A helical surface crowded with charged side chains is awkward to bind. Burying a charge strips away its water, so a binder must offer polar partners in the right places while covering the nonpolar surface that lies between them. That is the problem posed by this site on the competence protein TfoX, and the binder here is a nanobody. None of the designs has been made or assayed: every structure is computed and every effect on binding is a prediction.

The target sequence, which may be one domain of the protein: MKLSELPNIGKTLEQKLLNAGITSHEQLSETGAENTFLRLEIEDESACYNMLCALEGAIQGIRWHQLSKERKDELKEFLRLKRM

The starting nanobody: QVQLVETGGGLVQTGGSLRLSCKASGRGFIIDIMGWFRQAPGKERDFVAKILWSDSGTTYADSVKGRFTISRDNASNMVYLLMNNLKPEDTAVYYCAALVEDPDSEGRQRFKVYWGQGTQVTVSS

Modelled complex:
Amino acid sequence: MKLSELPNIGKTLEQKLLNAGITSHEQLSETGAENTFLRLEIEDESACYNMLCALEGAIQGIRWHQLSKERKDELKEFLRLKRM
Amino acid sequence: QVQLVETGGGLVQTGGSLRLSCKASGRGFIIDIMGWFRQAPGKERDFVAKILWSDSGTTYADSVKGRFTISRDNASNMVYLLMNNLKPEDTAVYYCAALVEDPDSEGRQRFKVYWGQGTQVTVSS
């Protein structure tokens, strides 16, 4: 199954994941949304909260707007502290 | 769960110094970042300083560079903020924050931010 067949992952994000050494849903899940985001951020200055939510949703198999409020808040706080 | 407890706040005159401490305690956590924020009355919580646990890299807000120093003690899970040359505008409640890794039950890596309850710093003229 291609990464781009997961929710929230289009062809552009799929290519970025492949370039970062993430090639499967299982690998994406084991790496986690936050660590995957940090790999992608190295070469993508546009990496943002929406991408972080897209990755988490893809891991869970749901659209990102269906993420729980609690998980969305965790990701937002993670990004805030990392980027300060 | 991680708990953060700040100490070292108080009243000091302009030009004085204070050292804040924060201890992280709990079960099964791995610190990624610890840092300090502050909130003056009627203002939003502002970044002060952070330290990366991996390599001791530090970042400071422009308003405190050269006056404040963040440091850590890995063995005790402590972070410190040495505040020198204090000014009335440094008056605020100072909060410790920690970003920690805590893999979930399925082995997925997740990150969570914890906050302390704050310690008051008051700098008089």

Numbering runs sequentially along each chain and follows no antibody scheme. At the outset, the nanobody's D32, I33, F37, F47 and K50 gather around the target's L81, K82 and M84, at the end of its chain. The nanobody's CDR3 loop covers the target's F78 and reaches toward its S29, E34 and E56. All substitutions are in the nanobody, and each candidate is compared with the parent sequence, the best design up to that point.

The first candidate, R108N, scores far below the parent sequence. In CDR3, R108 rests against the target's S29, and with asparagine the complex has no reliable predicted arrangement. A short amide may be unable to cover the surface that arginine reaches.

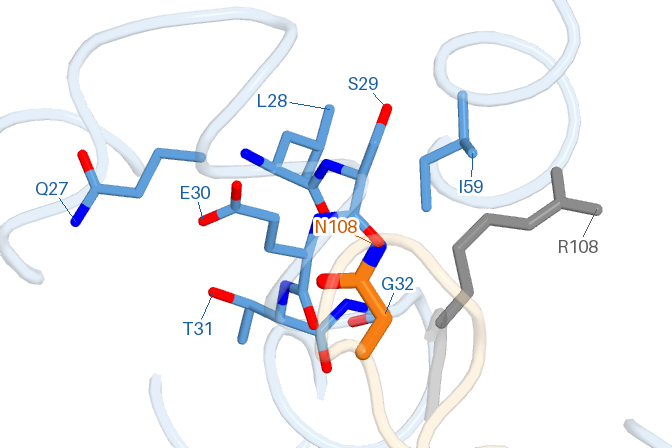
R108N laid onto the earlier pose near the target's S29 and E30, with the old side chain gray, the new one orange and target residues blue. Throughout, dashed lines are the polar contacts of just the one model drawn; the description keeps to bonds found in a majority of the models.

V113R is predicted to be strongly deleterious. The valine, late in CDR3, lies against the target's E77 and L81, whereas the variant cannot be docked with confidence. Arginine could in principle pair with that glutamate, but its length and charge probably suit the space beside the leucine poorly.

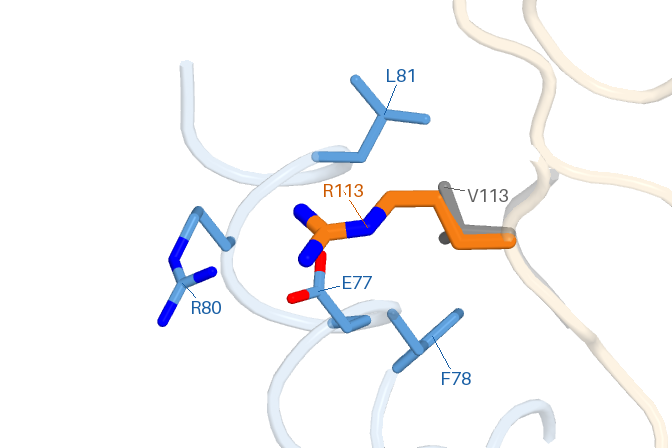
V113R superimposed on the earlier pose, beside the target's E77 and L81.

With L99W, the candidate scores well below the parent sequence. L99, near the start of CDR3, nestles among the target's F78, L81 and K82, and tryptophan leaves the binding mode uncertain. Both residues are hydrophobic, so the likely difficulty is fitting a large, rigid ring into the space.

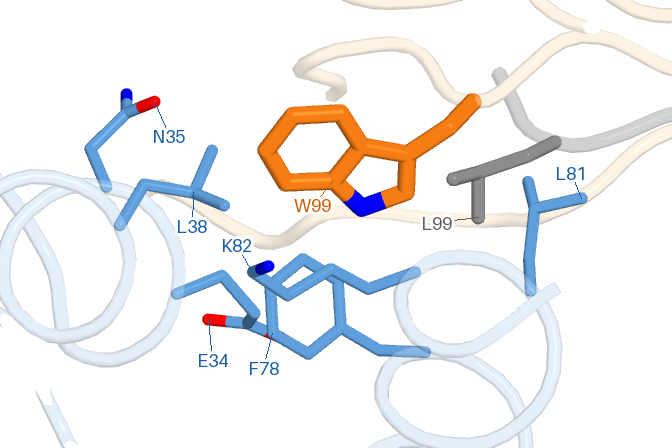
L99W among the target's F78, L81 and K82.

E106A+V113T is predicted to be beneficial. Neither glutamate nor alanine at CDR3 position 106 touches the target consistently. T113 keeps valine's branched shape and its contact with the target's L81, though in this model it no longer rests on E77. Removing a negative charge near an acidic surface may help, as may a more polar side chain at 113, but the effects cannot be separated. Both substitutions enter the parent sequence.

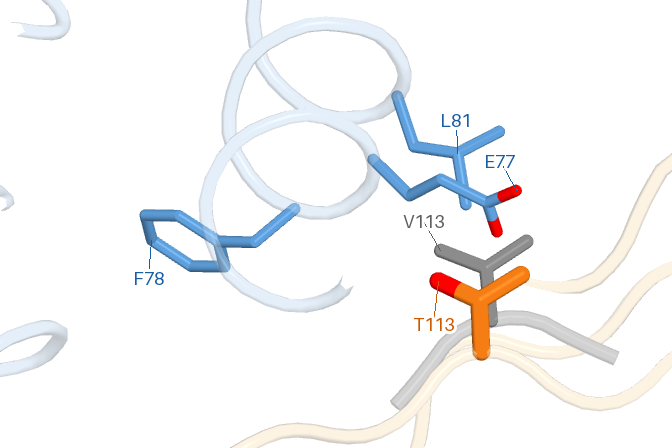
V113T beside the target's E77, F78 and L81.

Q109P scores above this new parent sequence. The CDR3 glutamine only grazes the target's E30, T31, G32, E34 and N35, while proline settles against T31. Proline also restricts the backbone, so it may hold the loop in a shape suited to the site. It is carried forward.

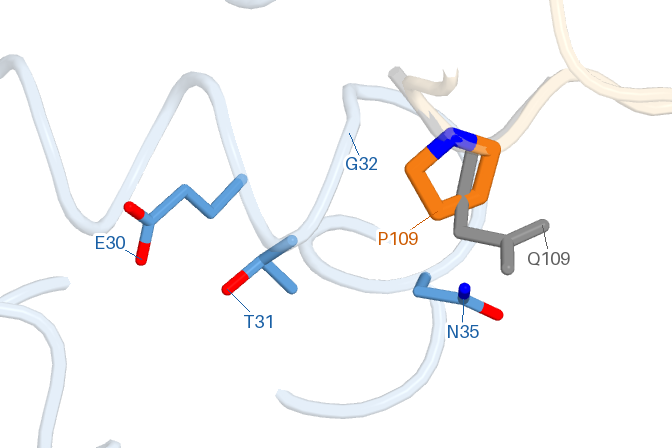
Q109P next to the target's E30, T31, G32 and N35.

For K50W+P109Q, the predicted effect is strongly deleterious. K50, in CDR2, donates hydrogen bonds to the backbone of the target's L81, K82 and M84, and P109 rests on its T31. The variant has no dependable pose. Since an earlier parent sequence docked with Q109, suspicion falls mainly on tryptophan, which cannot reproduce the way a lysine amine engages several backbone oxygens.

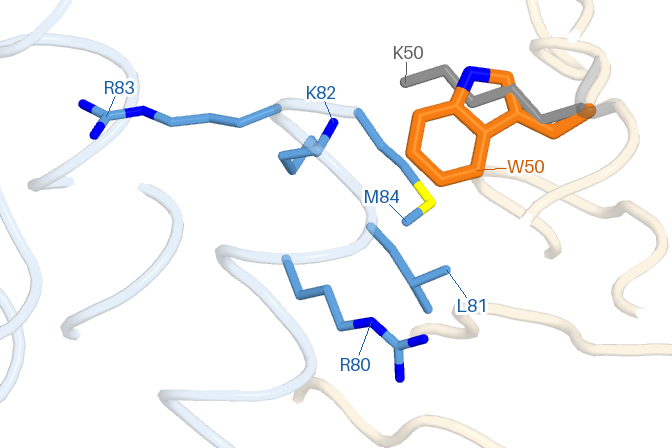
K50W laid onto the earlier pose, near the target's L81, K82 and M84.

D32E+R110G scores far below the parent sequence. D32, in CDR1, forms a salt bridge with the target's K82. R110, in CDR3, forms one with the target's E56 and lies against its R71 despite their like charges. No convincing complex emerges for the variant. Glycine removes a charge pair and loosens the loop, while glutamate keeps its charge but changes its reach, and either could contribute.

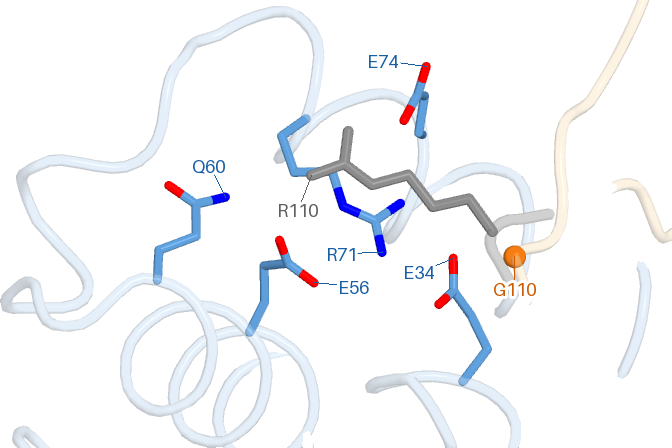
R110G near the target's E56, R71 and E74.

D32N is predicted to be deleterious. The nanobody's salt bridge to the target's K82 becomes a hydrogen bond. Asparagine is nearly the same size as aspartate and keeps the same partner, so the comparison suggests that the negative charge itself matters.

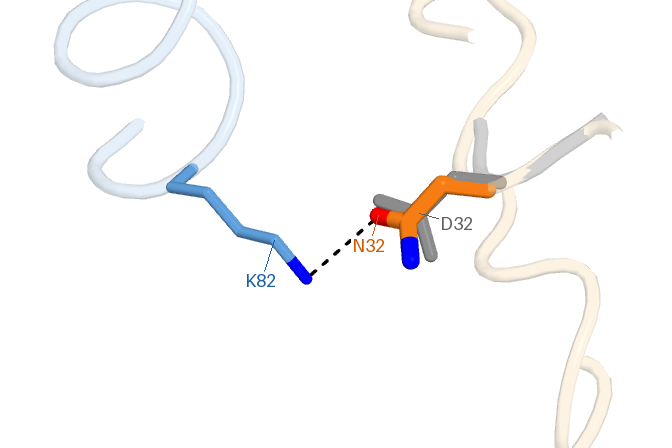
D32N facing the target's K82.

The pair L99A+R110Y scores far below the parent sequence. Alanine gives up most of the side chain that meets the target's F78, L81 and K82, and tyrosine cannot replace the salt bridge to its E56. The variant's placement is unresolved, and the loss cannot be assigned to either substitution alone.

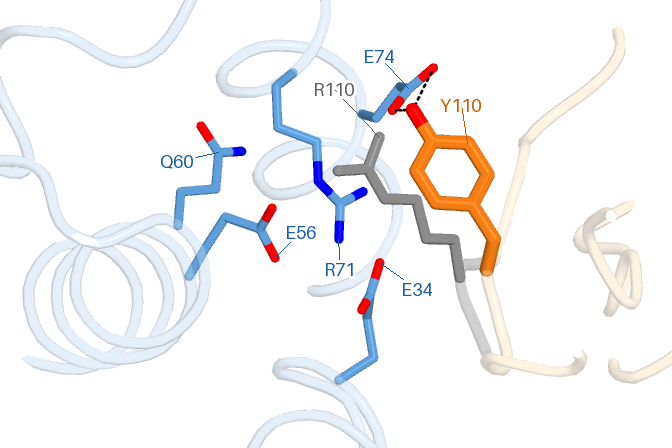
R110Y near the target's E56, Q60 and R71.

A strongly deleterious effect is predicted for I33W+F111L. In CDR1, position 33 shifts its contact from the target's K82 to L81. In CDR3, L111 retains phenylalanine's backbone hydrogen bond to the target's E34 and its packing on E34 and F78, but loses N35.

The changes spread further. The nanobody's R108 now meets the target's I59, its K112 pairs with E74, and its W115 touches L81. Meanwhile, D32 loses its salt bridge and K50 loses its hydrogen bonds to the target's L81 and K82. The nanobody seems to have shifted, gaining contacts that do not make up for those it gives away.

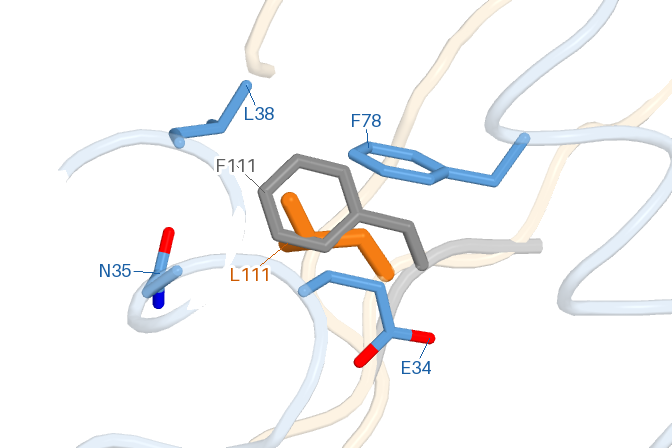
F111L beside the target's E34, N35 and F78.

D32N+P109A scores a long way below the parent sequence. It removes the charge facing the target's K82 and the ring resting on its T31, and no trustworthy pose remains. D32N alone is less damaging, which suggests that losing proline adds to the harm, perhaps by freeing the loop.

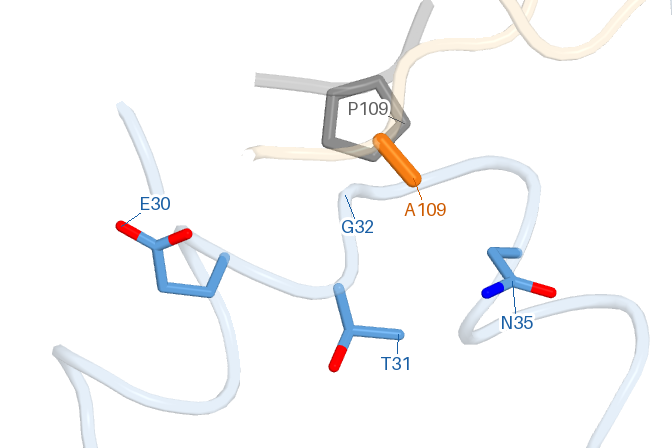
P109A near the target's E30 and T31.

P103R+R108Y is predicted to be beneficial. CDR3 position 103 has no lasting target contact before or after. Y108 keeps arginine's contact with the target's S29, extends it to E30 and forms a hydrogen bond with E26. The nanobody's E101 also gains a hydrogen bond to the target's N35. A broad ring with a polar tip plausibly suits this surface, though R103 could contribute through loop shape or charge. Both substitutions join the parent sequence.

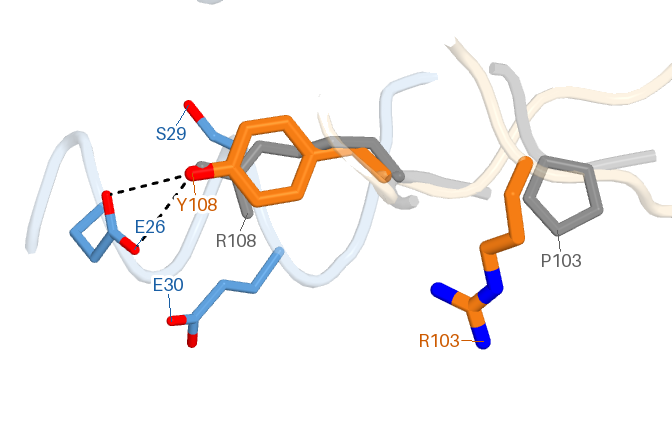
R108Y and P103R, shown with the target's E26, S29 and E30.

I33L scores level with the parent sequence. The side chain trades contact with the target's K82 for contact with L81, apparently an even exchange between aliphatic residues of equal size. The parent sequence keeps isoleucine.

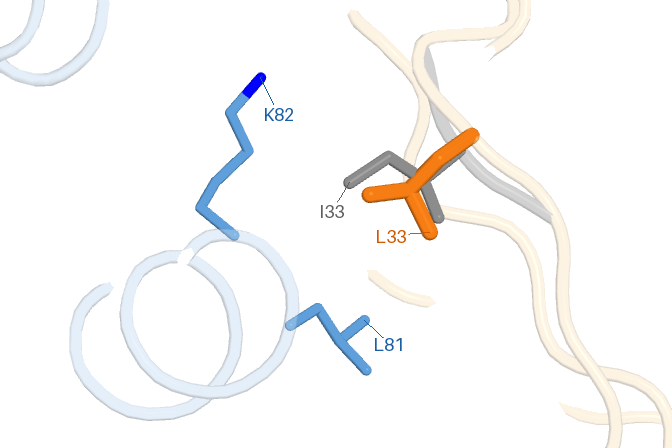
I33L beside the target's L81 and K82.

L52E+S56G is predicted to be neutral. Neither CDR2 position engages the target steadily in either form, which probably explains the indifference. Neither substitution is retained.

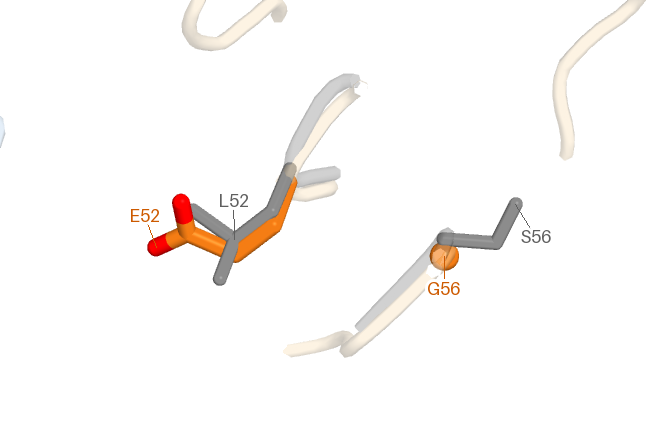
L52E and S56G, with no target residue close enough to be drawn.

With I33H+Y108K, the candidate scores below the parent sequence. H33 leaves the target's K82 to lie against L81 and hydrogen-bond to its backbone, while K108 holds none of tyrosine's contacts with the target's E26, S29 and E30. The nanobody's R110 gains a salt bridge to the target's E74, but F37 loses the target's L81 and K50 loses its hydrogen bonds to L81 and K82. Either substitution could be responsible, although the model suggests that positive charge alone does not secure position 108 to this acidic patch.

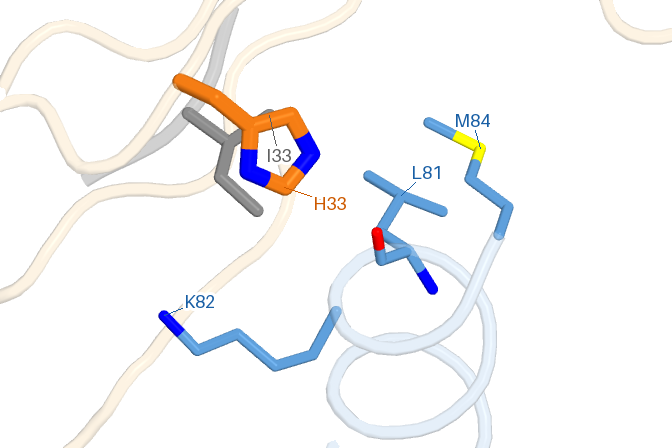
I33H near the target's L81, K82 and M84.

On its own, L52E is predicted to be neutral. Glutamate, like leucine, forms no persistent target contact, and the parent sequence stays unchanged. Comparison with the earlier pair implies that S56G also has little effect.

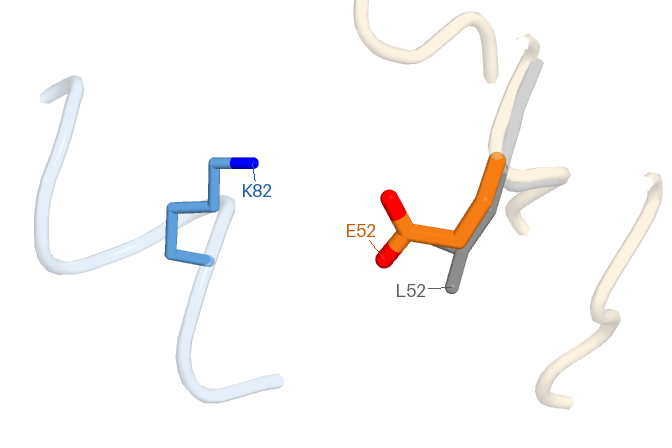
L52E with the target's K82 nearby.

K50Y+Y108F scores far below the parent sequence. Tyrosine replaces the lysine that touches the target's M84 and bonds to the backbone of L81, K82 and M84. Phenylalanine lacks the hydroxyl that reaches the target's E26. The variant cannot be placed reliably. The result echoes the earlier aromatic substitution at position 50, but it does not reveal what the hydroxyl alone is worth.

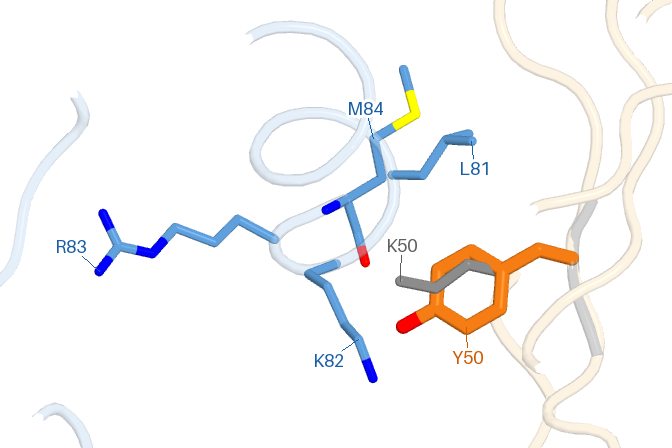
K50Y superimposed on the earlier pose, near the target's L81, K82 and M84.

The best design overall carries P103R+E106A+R108Y+Q109P+V113T, all in CDR3. It scores far above the starting nanobody, and its interface is predicted with confidence.

Its sequence: QVQLVETGGGLVQTGGSLRLSCKASGRGFIIDIMGWFRQAPGKERDFVAKILWSDSGTTYADSVKGRFTISRDNASNMVYLLMNNLKPEDTAVYYCAALVEDRDSAGYPRFKTYWGQGTQVTVSS

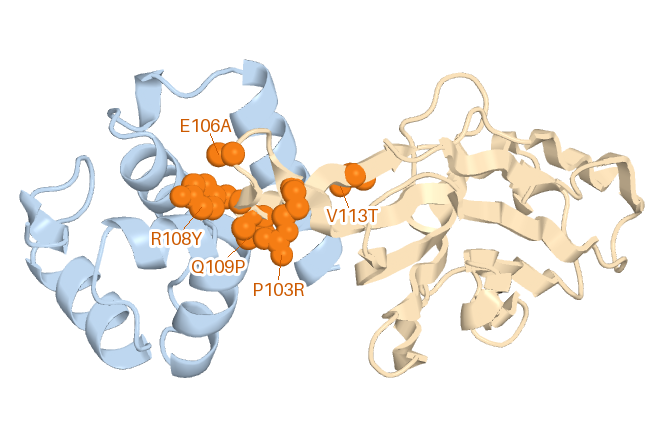
The final complex, with the target pale blue, the nanobody pale orange and the side chains that differ from the start shown as orange spheres.

Around the target's chain end, the predictions favor a negative charge at nanobody position 32, facing K82, and lysine at 50 to bond to the backbone. The nanobody's F37 and F47 cover the target's M84, with F37 also meeting L81. Position 33 accepts isoleucine or leucine, and the space by the target's F78 and L81 favors leucine at 99 and a small branched residue at 113.

Across the rest of CDR3, the favored design offers tyrosine at 108 to the target's E26, S29 and E30, proline at 109 to its T31, arginine at 110 to its E56, and phenylalanine at 111 to its E34, N35 and F78. Several of these preferences rest on paired substitutions and remain tentative. The predictions argue against neutralizing position 32, putting tryptophan at 99, arginine at 113 or asparagine at 108, and probably against an aromatic ring at 50. They also discourage trading the nanobody's hold on the target's chain end for new contacts elsewhere.